Designing an antibody Fv against a carrier domain

The binder covers a patch of short helices and loops on a carrier domain-containing protein from Alphaproteobacteria, a surface that mixes nonpolar side chains with charged and polar ones. Nothing here has been tested at the bench: structures and effects on binding alike come from a model.

Target sequence: MASDKGEAEITAWCVAHLAKGLRRPAEKIDPQAKFTRLGVDSAMAVYLVAELEEWLGRELAPELAFEYPTIATLARHLAGEPD

Starting Fv: VH: QVQLVQSGAEVKKPGSSVKVSCKASGGTSALGEIGWVRQAPGQGLEWVGSVDADEGTTNYARKFQGRVTITADKSSNIAYMELTSLRFEDTAVYYCARAIYSLALLSPYSFYVTLKVWGQGTTVTVSS VL: QSALTQPPSASGSPGQSVTISCTGTYNDSENYGYVSWYQQHAGKVPKLMIFETSIRPSGVPDRFSGSKSGNTASLTVSGLQAEDEADYYCSSFDLSLKEEVFGGGTKLTVL

In silico complex, binder last:
């Protein structure tokens, strides 16, 4: 019963958005790297979650990127948890 | 969401040991990083230490180094805090809490935790 | 002694704003990279109110705000309500000690 965005789609979306924000090619954004190693600061992480909230049409807690500190873990969580 | 349920109250004699358990359930049920904080009667919060359940890495406050062991069992989603050579001053409520990570301090040895989900606390009384 | 200094008490009347400070005693201002704030009602477990110095987790009213200037972090409670009467603790990672530390706590009384 998965009509929402899947893990792969959420991963790709996050890669594209962080690539823009960090001014890097998408292929340089490792979904397995911690946000701290990618150079994502607290403001950027909160902004990422806010953009995800709008794109997914779901209410998301702003602390999610601090709880799931890689694109991969965040995407898996969002794809596996109905809201 | 994740919930943390701790083991029941303990009454111990000086010189003995106590082992408090902390079970994660709900949500993904993953432990993540579990911190331990205690509070003596009428006193403030005091950091004890933490364990990263995936890496097995521990961090102990200097005050407890040598007397505390914090462990995690990923297969059961239970974390443990053991405190040995108990003293009257160890009488306190012991909390476990699941951490979230800070992005404001960059460190390869992530000790930087903020405690979001708290267990109900375990009262440990050290009495002769 | 705690490495983070808080006033032992603070008070205000309903509707007022109260600010609770949290000052590092031996840390340069740049060594405390973040501050968290916890609320604890009598007999209850602590609740996270602010993390990363100024971010409210989901479910915390927007009348709670956090900030930092130099080595002093501040929790401000605006529009004070009776249920805000509680103990408040700051916490941070002390880079010198290489461990988490809590402030000594502030008892907030609503008059």
């Amino acid at each position: 019963m998965a009509s929402d965005k899947g893990e792969a789609e959420i991963t790709a979306w996050c890669v594209a958005h962080l690539a823009k924000g960090l001014r890097r090619p998408a292929e340089k954004i490792d979904p397995q790297a911690k946000f701290t190693r990618l150079g994502v600061d607290s403001a950027m992480a909160v902004y990422l979650v806010a953009e995800l909230e709008e794109w997914l049409g779901r209410e998301l807690a702003p602390e999610l990127a601090f709880e799931y500190p890689t694109i991969a873990t965040l995407a898996r969580h969002l794809a596996g948890e109905p809201d | 969401q994740v919930q943390l349920v701790q083991s029941g109250a303990e009454v111990k004699k000086p010189g003995s040991s106590v082992k408090v358990s902390c079970k994660a359930s709900g949500g993904t049920s993953a432990l993540g990083e579990i911190g331990w904080v205690r509070q003596a009667p009428g006193q403030g919060l005091e950091w004890v230490g933490s364990v990263d359940a995936d890496e097995g890495t521990t961090n102990y406050a200097r005050k407890f180094q040598g007397r505390v062991t914090i462990t995690a069992d990923k297969s059961s989603n239970i974390a443990y805090m053991e405190l040995t050579s108990l003293r009257f001053e160890d009488t306190a409520v012991y909390y476990c809490a699941r951490a979230i990570y800070s992005l404001a301090l960059l460190s390869p040895y992530s000790f930087y935790v903020t405690l979001k989900v708290w267990g109900q606390g375990t009262t440990v009384t050290v009495s002769s | 002694q705690s490495a983070l200094t808080q006033p032992p008490s603070a008070s205000g009347s309903p509707g007022q704003s109260v600010t609770i400070s949290c000052t590092g005693t031996y840390n340069d201002s740049e060594n405390y990279g973040y501050v968290s704030w916890y609320q604890q009602h009598a007999g209850k477990v602590p609740k996270l109110m602010i993390f990363e110095t100024s971010i409210r987790p989901s479910g915390v009213p927007d009348r709670f705000s956090g900030s930092k200037s130099g080595n002093t972090a501040s929790l401000t409670v605006s529009g004070l309500q009776a249920e805000d009467e509680a103990d408040y603790y700051c916490s941070s990672f002390d880079l010198s000690l290489k461990e988490e530390v809590f402030g000594g706590g502030t008892k907030l009384t609503v008059l």

Numbering runs sequentially along each chain. Binder residues carry the label VH or VL, and unlabelled residues belong to the target.

At the start, VH I100 and L103 in CDR-H3 pack against the target's F66, as do VL F51, E52 and I55. VH R98 and K116 form salt bridges to the neighbouring glutamates, E63 and E67. Each variant is built on the best design so far, called the reference, and compared with it.

With VH R98I + Y101F, predicted affinity is lower. In the reference, VH R98 pairs with E67, while VH Y101 rests on P69 and hydrogen-bonds to F66, backbone to backbone. The variant cannot be placed reliably, so its contacts are unknown. Phenylalanine could still make a backbone bond, but isoleucine cannot make a salt bridge, so the lost charge is the likelier cause. The starting design remains the reference.

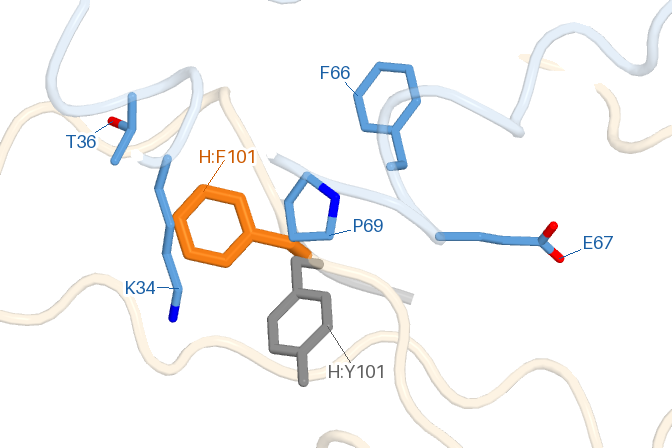
VH Y101F beside target F66, E67 and P69, with the old side chain gray, the new one orange and target residues blue. In every panel, a dashed line is a polar contact in that particular model; the description keeps to bonds found in a majority of the models.

VH A104L + VL F51Y is predicted to be strongly deleterious. VH A104 only grazes S42, whereas the framework residue VL F51 packs against E63 and F66. No dependable pose emerges. The larger leucine or the added hydroxyl may crowd the interface, but the two cannot be separated, and neither is kept.

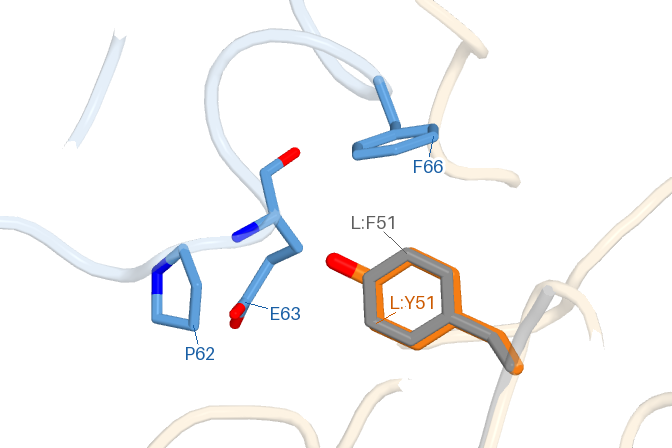
VL F51Y, laid onto the reference pose, near target P62, E63 and F66.

VH G27Q + VL F51L is inferior by the score. VH G27, in CDR-H1, merely brushes E81. Leucine keeps VL 51 nonpolar but gives up the flat ring that lies against F66. That may matter, as may the loss of glycine's flexibility, though the variant's position is too uncertain to tell. The reference stands.

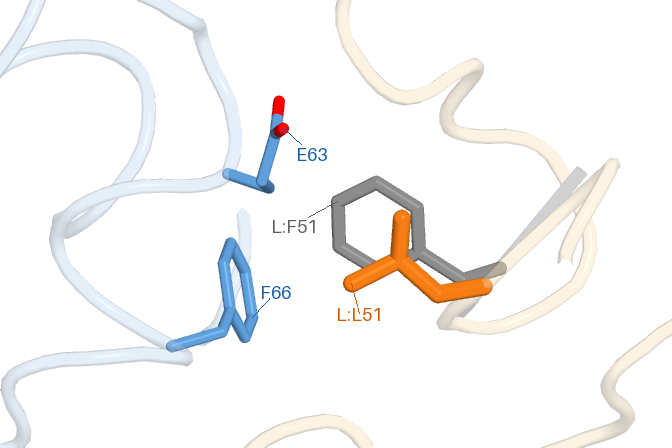
VL F51L with target E63 and F66.

For VH Y101L + VL F51R + VL E52G, predicted affinity is much lower, and the variant is dropped. All three original residues touch F66, and VL E52, in CDR-L2, also hydrogen-bonds to S42. The model settles on no pose. Removing two rings and the glutamate side chain plausibly strips away much of the packing around F66 and P69.

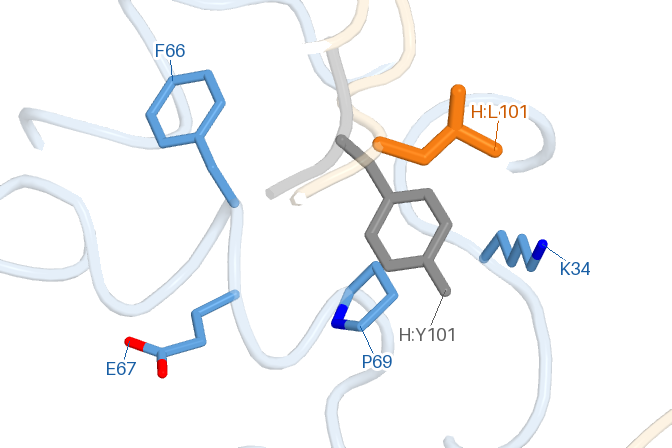
VH Y101L, superposed on the reference pose, near target K34, F66, E67 and P69.

VH Y101E + L103F + L106F is far inferior by the score and is also discarded. VH L103 normally lies against F35, T36, D41, S42 and F66, while VH L106 just reaches T36. The new arrangement is unresolved. A rigid ring may fit poorly among the many neighbours of VH 103, and glutamate is a poor substitute for a ring resting on proline.

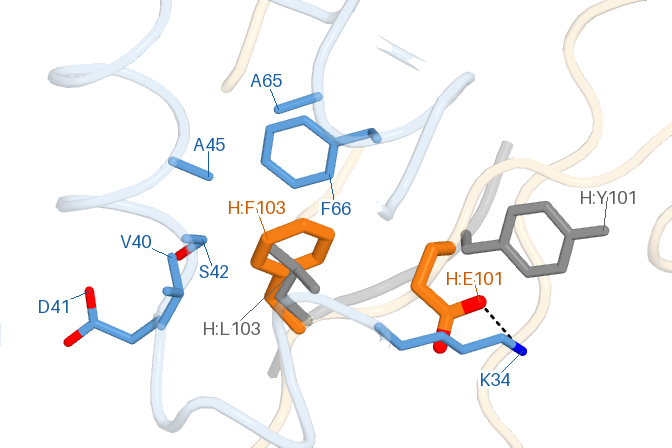
VH L103F and Y101E among target K34, D41, S42, A45 and F66.

The pair VH R98W + S102Y is predicted to be highly deleterious. Tryptophan cannot replace the charge pairing with E67, and tyrosine adds bulk where a small serine skims T36. Either could explain why the model finds no convincing placement. The reference is unchanged.

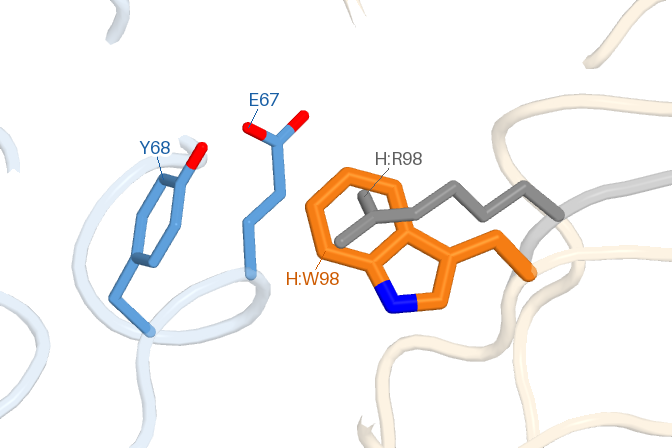
VH R98W next to target E67 and Y68.

With VH I100L + F111D, predicted affinity is higher. Isoleucine packed on F66 and E67; leucine keeps both and reaches E63, perhaps because it branches farther from the backbone. Elsewhere, VH L105 comes to rest on T36. VH 111 has no stable target contact before or after, so the contacts do not reveal its share of the gain. Both swaps enter the reference.

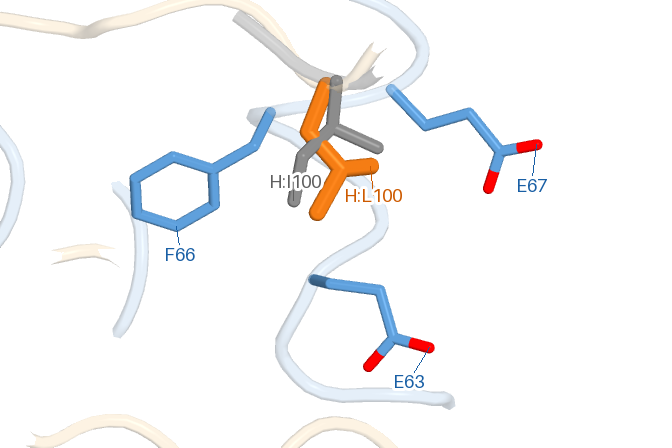
VH I100L against target E63, F66 and E67.

VH S29R + L100F + L103W is much inferior by the score, and the reference stays. VH S29 has no lasting contact, but both leucines pack on F66. Although the variant yields no trustworthy structure, a reasonable inference is that large rings overfill spaces suited to aliphatic chains.

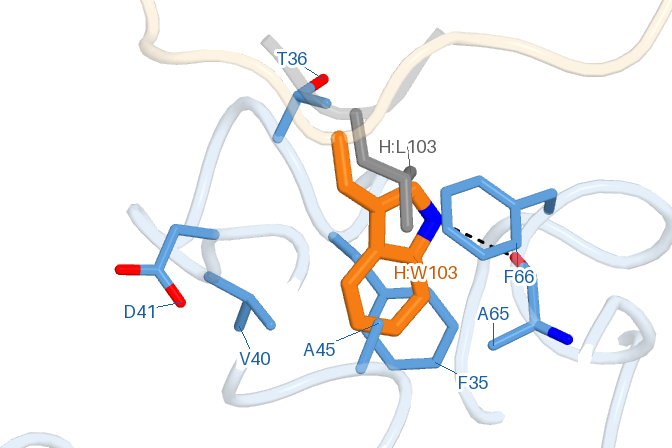
VH L103W among target F35, T36, D41, A45 and F66.

Predicted affinity is far lower for VH T28R + R98P + L105F, which is set aside. VH T28 lightly touches H77 and G80, and VH L105 packs on T36. Proline removes the salt bridge from VH 98 to E67 and constrains the base of CDR-H3. This makes it a natural suspect, but the pose is uncertain and the other swaps may contribute.

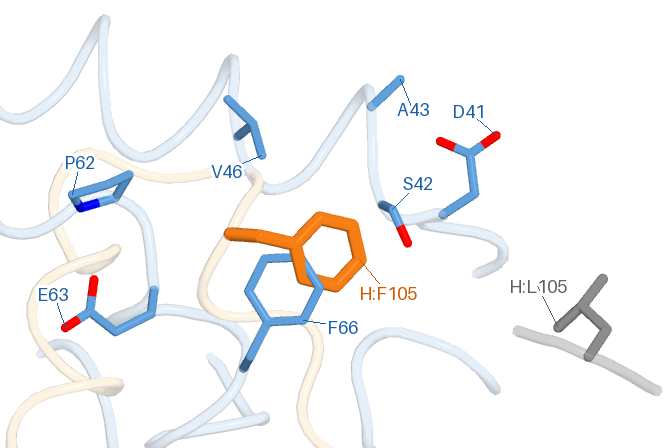
VH L105F, placed on the reference pose, near target D41, S42, V46 and F66.

VH Y101K + L105R is predicted to be deleterious. Here the new contacts can be read. Lysine preserves the backbone bond to F66 and the packing on P69, but brings a positive charge close to the target's K34. Arginine loses the leucine's contact with T36. Repulsion and lost packing probably outweigh what is preserved, and neither swap is carried forward.

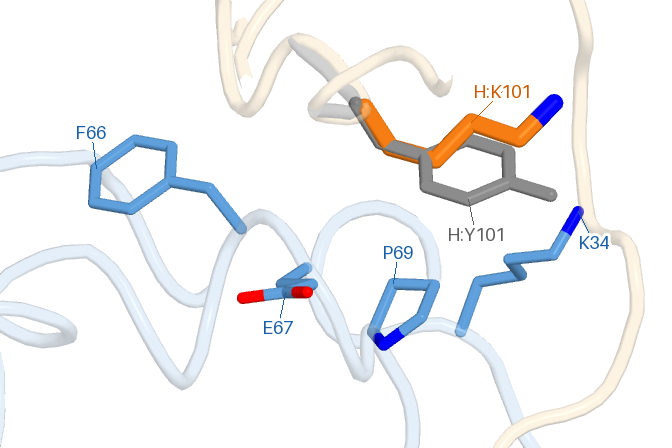
VH Y101K near target K34, F66, E67 and P69.

VH L100D + A104R gives a much lower predicted affinity and is rejected. Aspartate puts a negative charge where leucine packed against F66 and the acidic E63 and E67. Arginine replaces a tiny side chain that now grazes T36. Repulsion and crowding are both plausible, though no reliable pose confirms them.

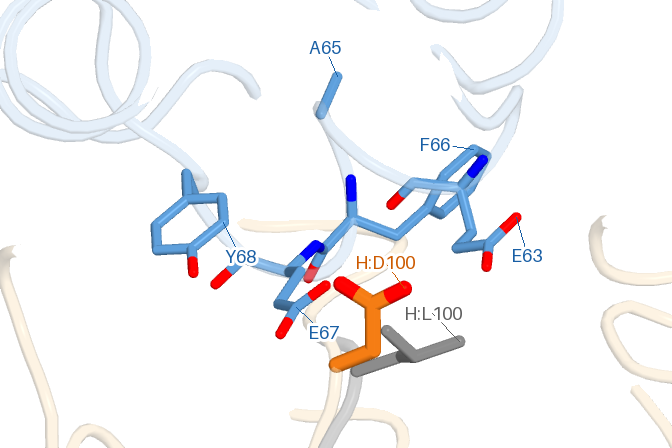
VH L100D, overlaid on the reference pose, by target E63, F66 and E67.

VH S29F + Y109G is superior by the score and becomes the reference. Neither position holds a steady target contact before or after, and VH L105 actually loses its packing on T36. The contacts do not explain this result; a change in loop shape is one possibility.

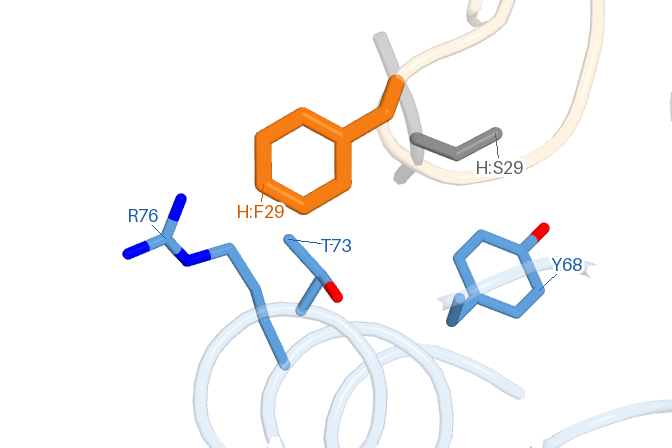
VH S29F with target Y68, T73 and R76.

VH F29N + L100H is predicted to be severely deleterious, so the reference holds. Both swaps replace nonpolar side chains with polar ones, and the complex is no longer well defined. Of the two original residues, only VH L100 has consistent contacts, which suggests that histidine is a poor substitute against E63, F66 and E67.

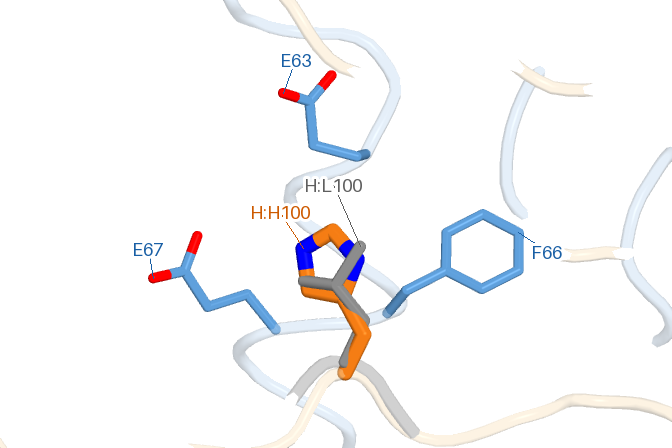
VH L100H facing target E63, F66 and E67.

For VH K116S + VL Y34W, predicted affinity is lower. Lysine packed on E63 and formed a salt bridge with it; the short, neutral serine makes no steady contact. Tryptophan, in CDR-L1, gains only a glancing touch on S42 that tyrosine lacked. This apparently fails to repay the lost charge pair, and both swaps are left behind.

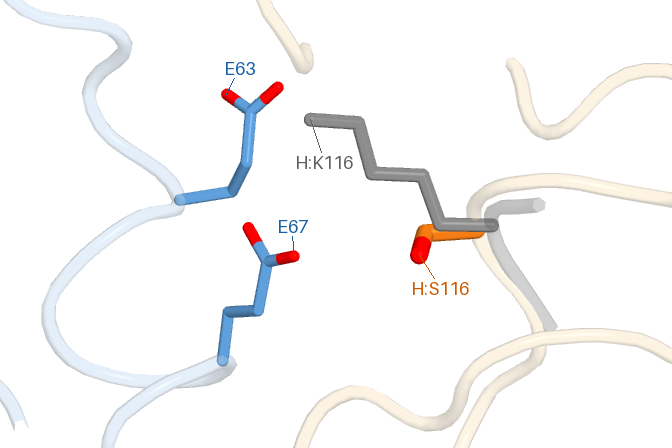
VH K116S near target E63 and E67.

VH T28Q + L103M + K116R is predicted to be beneficial. Methionine keeps F35, D41, S42 and F66 while trading T36 for A45, perhaps because its unbranched chain adapts to the site. Arginine retains the salt bridge to E63, though not the lysine's packing. Glutamine, like threonine before it, only brushes the area around Y68, R76 and H77. Elsewhere, VH E55 gains a salt bridge to K34, VH Y101 packs on K34, and VL S58 adds a hydrogen bond to E63. No single swap can take the credit, and all three are kept.

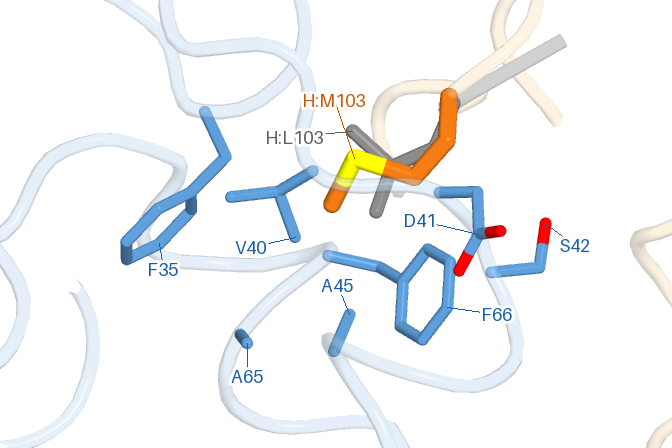
VH L103M among target F35, D41, S42, A45 and F66.

This reference is the best design overall, far superior to the start by the score, and its interface is modelled with confidence. It carries VH T28Q + S29F + I100L + L103M + Y109G + F111D + K116R, with VL unchanged. In its structure, VH F29 packs on Y68, T73 and R76, and VH D111 pairs with K34, although neither contact was steady when those swaps were introduced.

Final Fv: VH: QVQLVQSGAEVKKPGSSVKVSCKASGGQFALGEIGWVRQAPGQGLEWVGSVDADEGTTNYARKFQGRVTITADKSSNIAYMELTSLRFEDTAVYYCARALYSMALLSPGSDYVTLRVWGQGTTVTVSS VL: QSALTQPPSASGSPGQSVTISCTGTYNDSENYGYVSWYQQHAGKVPKLMIFETSIRPSGVPDRFSGSKSGNTASLTVSGLQAEDEADYYCSSFDLSLKEEVFGGGTKLTVL

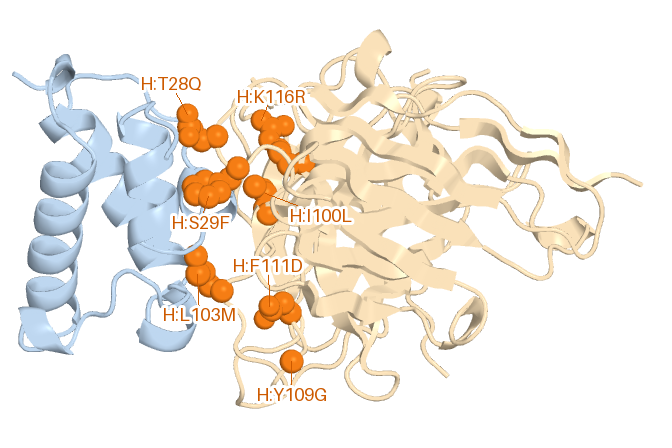
The whole final complex, with the target pale blue, the binder pale orange and side chains that differ from the start as orange spheres.

Because the swaps came in groups, the lessons for individual positions are inferences. The predictions favor close packing around F66: leucine at VH 100, flexible methionine at VH 103, and the original VL F51, E52 and I55, with VL E52 also bonding to S42. VH Y101 adds a backbone bond to F66 and a ring against K34 and P69, while VH F29 offers a ring to Y68. Around this core they favor complementary charges, with arginines at VH 98 and 116 facing E67 and E63, and acidic residues at VH 55 and 111 facing K34. They disfavor losing either positive charge, placing a lysine beside K34, putting polar side chains at VH 100, adding rings at VH 100 or 103, enlarging VH A104, and replacing VL F51 or VH Y101.